A leucine on a helix of janus-B, a sex-regulated protein from Drosophila melanogaster, sat at the centre of this binding site, ringed by the side chains of a nanobody.

The target sequence: MKMFKSLRLLPHIVSPFQKCYSTDLISLVGVPRVKITKGQNRYLLVNIHTHGFTKYGRVIVRGADVDNHLAVFDSILEELEPEGICAKILGGGRILNEAENKKIKIYGTSRTFGGADHTRTRNILQAWTTYKDFKITVKQ

The starting nanobody: QLQLVESGGGLVQAGGSLRLSCTASGSIYIMGWFRQGPGKEREFVAYIRWSSGSTYYADSVKGRFTISRDNAKNTLYLQMNSLKSEDTAVYYCAAVSGPYSDDDVWGKGTRVTVSS

In silico complex, binder last:
């Protein structure tokens, strides 16, 4: 018998939520905590977690140079769907990333998803290696 | 001009089923369902990527709700089964016609009331 570690070989786990119940094959730690672009971003603050069970959730920041938050959401699903990771949108806003000046401004809201806690977004960005020495400000 | 019209709301007993429809009058890139319960903020329910047909659900509705589309009728559906009192809300469909369209478009909403 082949000796290997796989969720596909756990026949005793029967769940009506089998589609999202694959966390042993996927590390939430492997999902980058921050993805934003240079310049103007519409962004979403997202709680990612194992299916139906939020005990080990992580909060991530996702931004893109698009003109609506549904497009940002679509890109998040494209990233997470193949990994079987479930997500809850915590709100959105805008990020102006003046990378050449090492400045980030976080502001605004999402008409689609409501306003995010921008202080939480700032703390996540400030802890990220790329932005740790940036001046990151929050406006309302 | 993209316009959205929801229908299919009503009064239903807990454990019952209801099907919502949303017809669009234009090109769709992304379309989904949101809801707002009494005294609550609006929340995401279900989503479909129009090009691929891929779907995604809020945890609170997984296994009970099914989103689907009919491309020929340019219509989005939400089949709601095993309804609970906490599903009581005004349900809105929302869509955008592309990643660079300025704003998502919303319907006027359709009310769903789940009595126990």
């Amino acid at each position: 018998m082949k000796m290997f570690k796989s969720l596909r070989l756990l026949p005793h786990i029967v769940s009506p939520f089998q589609k999202c119940y694959s966390t042993d094959l996927i590390s939430l730690v492997g999902v980058p905590r921050v993805k934003i672009t240079k310049g103007q971003n519409r962004y979403l603050l997202v709680n990612i977690h194992t299916h139906g069970f939020t005990k080990y959730g992580r909060v991530i920041v996702r931004g893109a140079d698009v003109d609506n938050h549904l497009a940002v959401f679509d890109s998040i699903l494209e990233e997470l769907e193949p990994e079987g990771i479930c997500a809850k949108i915590l709100g959105g806003g805008r990020i102006l990333n003046e990378a050449e000046n090492k400045k980030i401004k976080i502001y605004g809201t999402s008409r689609t998803f409501g306003g995010a806690d921008h202080t939480r977004t700032r703390n996540i960005l400030q802890a990220w290696t790329t932005y740790k020495d940036f001046k990151i400000t929050v406006k309302q | 001009q993209l316009q959205l019209v929801e229908s299919g709301g009503g009064l239903v007993q807990a454990g019952g089923s209801l099907r919502l429809s949303c017809t669009a009058s234009g090109s769709i890139y992304i379309m989904g369902w949101f809801r707002q319960g009494p005294g609550k903020e609006r929340e995401f329910v279900a989503y479909i990527r129009w090009s691929s047909g891929s779907t995604y659900y809020a945890d609170s509705v997984k296994g009970r709700f099914t989103i689907s589309r009919d491309n020929a009728k340019n219509t989005l559906y939400l089949q709601m089964n095993s309804l609970k009192s906490e599903d009581t809300a005004v349900y809105y469909c929302a869509a955008v016609s592309g990643p660079y369209s300025d704003d998502d478009v919303w319907g006027k909403g359709t009310r769903v009331t789940v009595s126990s």

All structures and binding outcomes here are predictions, with no measurements behind them. Numbering runs sequentially along each chain and follows no antibody scheme.

That leucine, L70, shared its helix with F73, D74 and L77, and was flanked by target loops around N68 and T112. Each design made one nanobody mutation in the running best, initially the starting sequence.

The first design, D104Y, replaced an aspartate that rested against target L70 and T112 and hydrogen-bonded to the latter. It was predicted to be severely damaging. No reliable binding arrangement emerged, perhaps because a tyrosine ring was too large for the space.

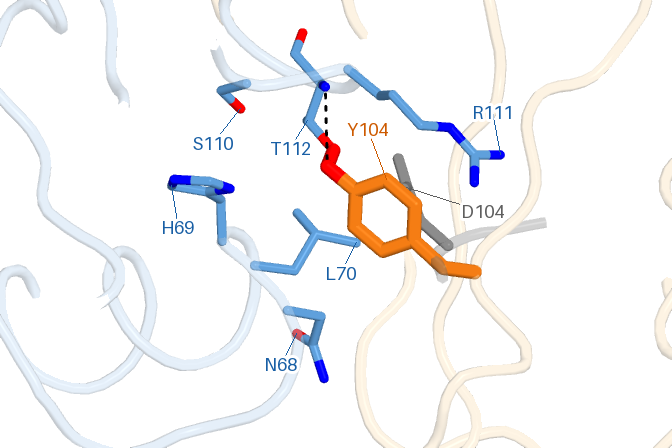
D104Y beside target N68, H69, L70, S110, R111 and T112, with the old side chain gray, the new one orange and target residues blue. Dashes in these pictures mark polar contacts in a single prediction; only those that persist from model to model count as bonds in the text.

I30Y put a ring in place of an isoleucine lying against target L70 and D74. This design badly underperformed in silico. The complex could not be modelled with confidence, so crowding against the helix is only a guess.

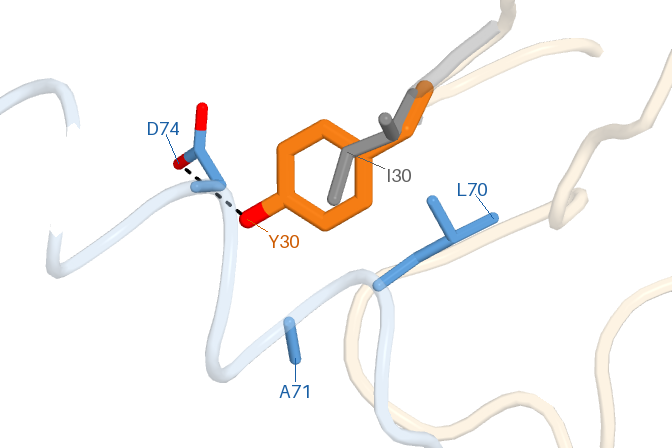
I30Y with target L70, A71 and D74.

Nanobody R49 formed a salt bridge with target D74 and a hydrogen bond to its backbone. R49M was predicted to be highly deleterious, and left no trustworthy pose. Methionine is long but has neither arginine's charge nor its hydrogen-bond donors, which suggests that the pairing with D74 was an anchor.

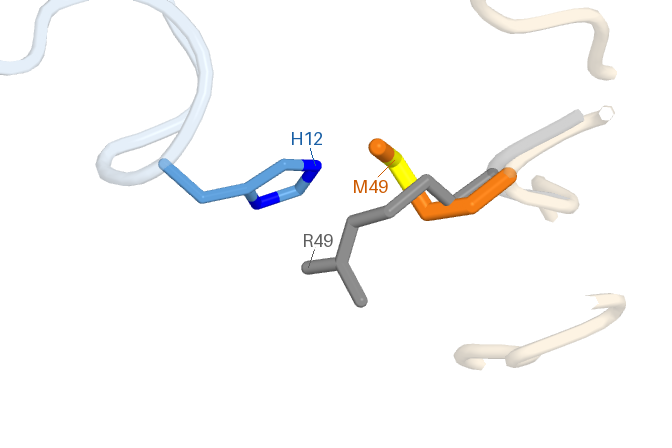
R49M near target H12, with the old binder laid onto the new pose.

V96T added polarity to a valine nestled against target N68 and L70. The mutation was predicted to be neutral and was not kept. Threonine, branched like valine, preserved the packing and hydrogen-bonded to N68. That gain may have been offset as nanobody S101 lost its bond to N68 and nanobody D103 its salt bridge to target R111.

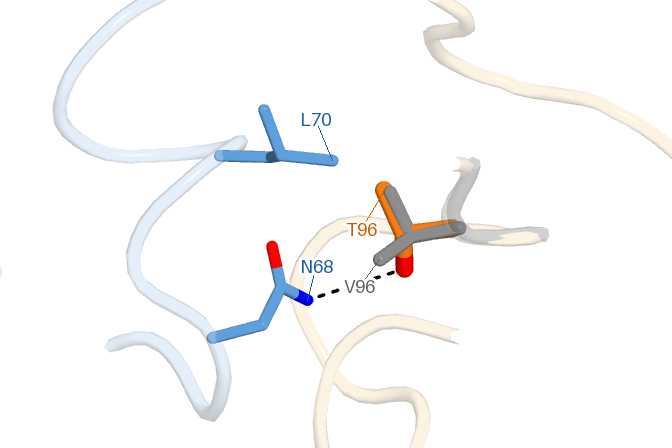
V96T with target N68 and L70.

D104G removed the side chain that met target L70 and T112. The change was predicted to be harmful. Glycine only grazed target N68 and R111, while nanobody F34 and W106 lost contact with target F113 and T112, respectively. New contacts elsewhere apparently could not replace this packing.

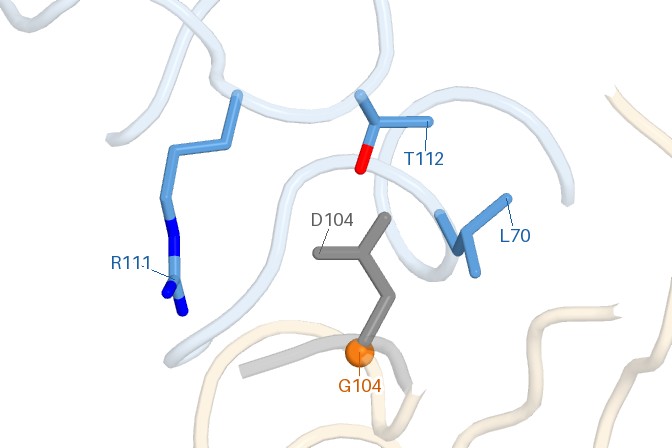
D104G with target L70, R111 and T112.

T55H altered a threonine with no lasting target contact. It was predicted to be harmless, but offered no gain and was set aside. Histidine also stayed clear of the target, which probably explains the indifference, although some contacts shifted elsewhere.

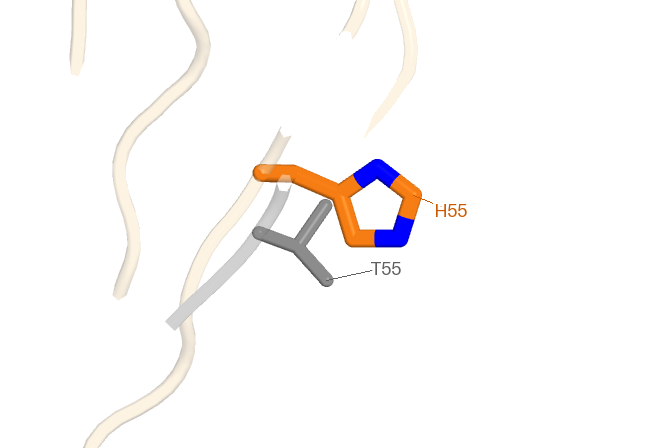
T55H, with no target residue close enough to draw.

D104P swapped the aspartate against target L70 and T112 for proline, whose side chain cannot hydrogen-bond. This design outperformed the start in silico and became the running best. Proline still packed against both residues, so the hydrogen bond to T112 looked dispensable. A compact, rigid ring plausibly filled a space that tyrosine overfilled and glycine left empty, without placing a charge beside leucine.

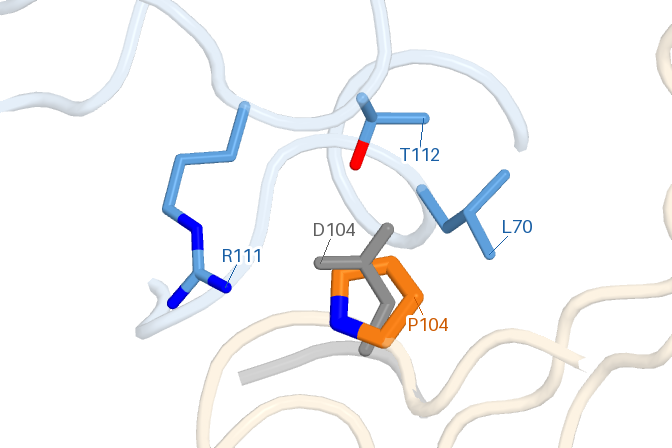
D104P with target L70, R111 and T112.

On that background, Y29R replaced a tyrosine that only brushed target D74. The mutation was predicted to be very damaging. Arginine found no steady partner despite the nearby acid, and nanobody I30 and Y47 lost their packing on target D74 and F73, respectively. The tyrosine may have supported its own loop, since its direct contact hardly explains so large an effect.

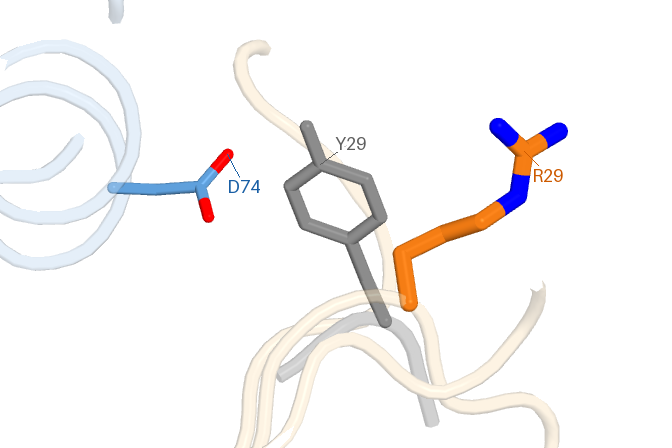
Y29R with target D74.

Y100N shrank a tyrosine that lay across target V66 and D67. The design underperformed the running best in silico. Asparagine merely skimmed the target loop from D65 to N68, probably offering too little surface to substitute for the ring.

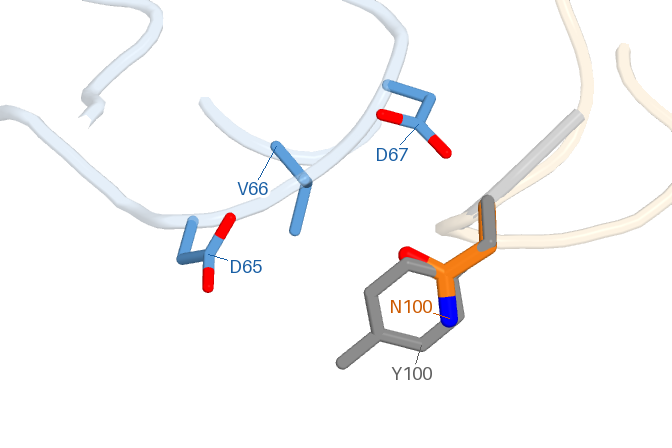
Y100N with target D65, V66 and D67.

I30R brought a positive charge to the position touching target L70 and D74. It was predicted to be deleterious. Arginine made a salt bridge with D74 but gave up L70, and nanobody V96, G98 and P99 lost contacts with target D67 or N68. Together with I30Y, this pointed to a need for compact, nonpolar packing.

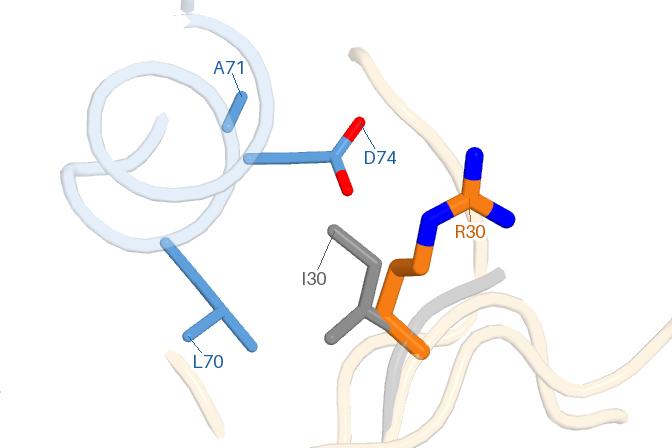
I30R with target L70, A71 and D74.

G98S added a small side chain to a glycine whose backbone hydrogen-bonded to target N68. Predicted to be slightly helpful, it joined D104P in the running best. Serine made the same backbone bond and nothing new, so the contacts do not explain the gain.

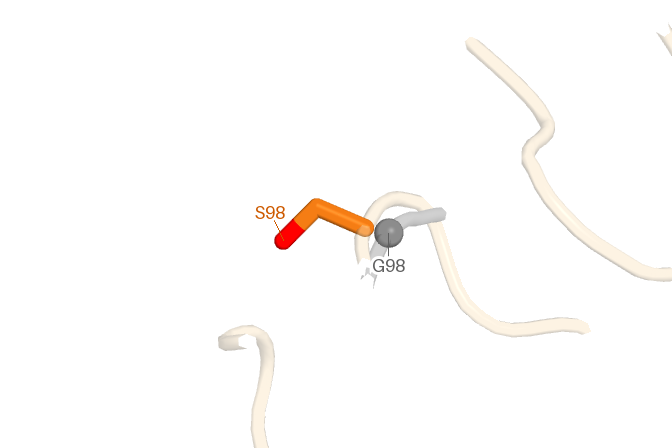
G98S, with no target residue close enough to draw.

Y100K exchanged the ring on target V66 and D67 for a flexible, charged chain. This was predicted to be harmful. Lysine kept touching V66 and engaged target D65 through a salt bridge and a bond to its backbone, but no longer packed on D67. Nanobody R49 also ended up near the like-charged target K2. As with asparagine, losing the broad aromatic surface may have been the cost.

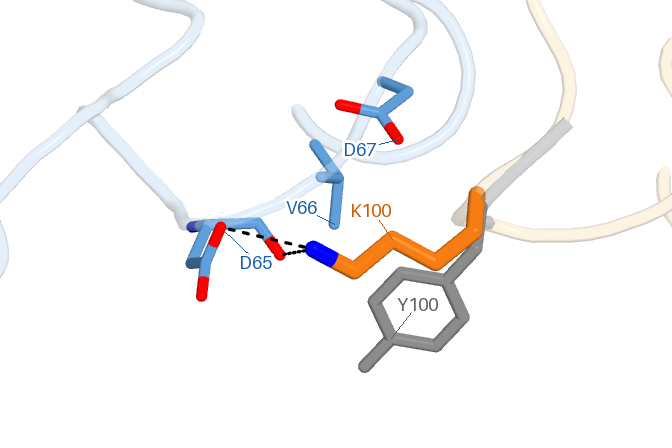
Y100K with target D65, V66 and D67.

V96Q lengthened the side chain tucked against target N68 and L70. The design underperformed by a wide margin in silico, with no dependable placement on the target. Glutamine was probably too long for a spot that accommodated valine and threonine.

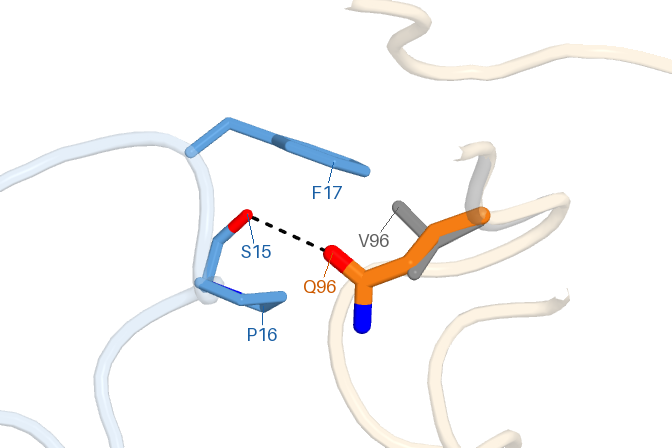
V96Q near target S15, P16 and F17, with the old binder laid onto the new pose.

V96S put a smaller residue at the same contact with target N68 and L70. It was predicted to be strongly deleterious. Serine hydrogen-bonded to N68 as threonine had, but packed against neither residue. The branched shape therefore seemed to matter more than the hydrogen bond.

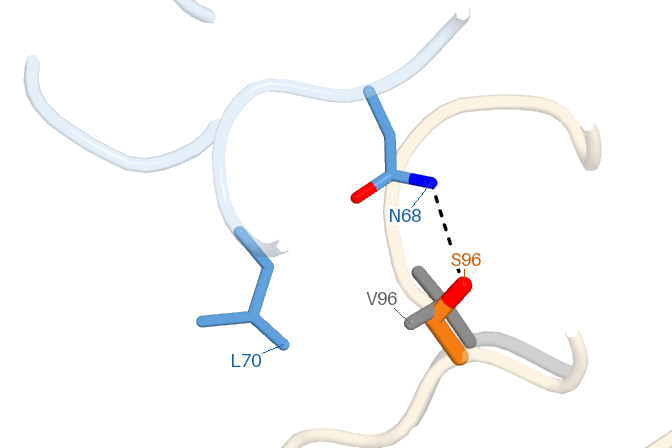
V96S with target N68 and L70.

Y47V cut back a tyrosine that spanned target F73, D74 and L77 and hydrogen-bonded to D74. The mutation was predicted to be advantageous and entered the running best. Valine touched only F73, and nanobody F34 left target L70. However, nanobody Y56 regained its contacts with F73 and the backbone of target A87, and nanobody P104 settled back onto target T112. Less bulk may have let these other residues seat better.

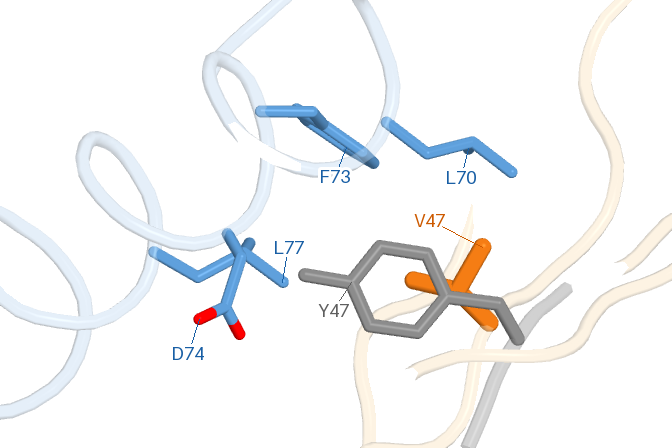
Y47V with target L70, F73, D74 and L77.

S98G restored glycine where serine's backbone bonded to target N68. The reversal was predicted to be neutral, and the running best kept its serine. The bond survived, suggesting that the side chain contributed little in this background.

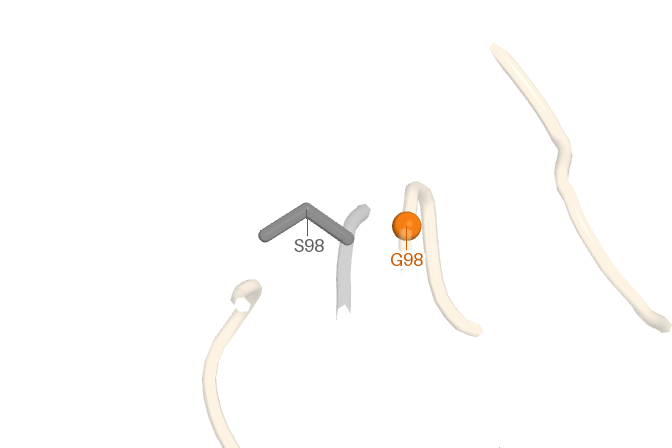
S98G, with no target residue close enough to draw.

The best design overall was Y47V/G98S/D104P, which far outperformed the start in silico and had a confidently modelled interface.

Its sequence: QLQLVESGGGLVQAGGSLRLSCTASGSIYIMGWFRQGPGKEREFVAVIRWSSGSTYYADSVKGRFTISRDNAKNTLYLQMNSLKSEDTAVYYCAAVSSPYSDDPVWGKGTRVTVSS

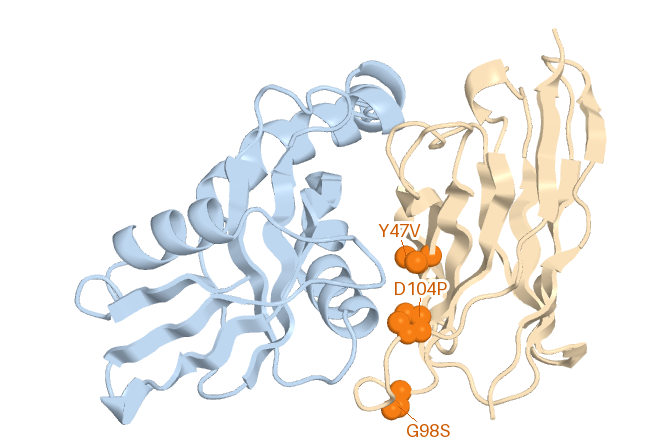
The final complex, with the target pale blue, the nanobody pale orange and the side chains that differ from the start as orange spheres.

The predictions favored a binder that surrounded target L70 with compact side chains: isoleucine at 30, valine or similarly branched threonine at 96, and proline at 104, which also met target T112. Farther along the helix, they favored nanobody R49 paired with target D74, tyrosine retained at 29, and a modest valine at 47 sharing target F73 with nanobody F44 and Y56.

On one flank, the nanobody backbone at 98, 99 and 101 bonded to target D67 and N68, while aromatic Y100 covered target V66. On the other, nanobody F34, D103 and W106 met the target loop from R111 to F113, though these were never varied. The predictions argued against long or bulky residues around target L70, against trimming nanobody 96 or 104 until packing was lost, and against trading existing packing for a new salt bridge.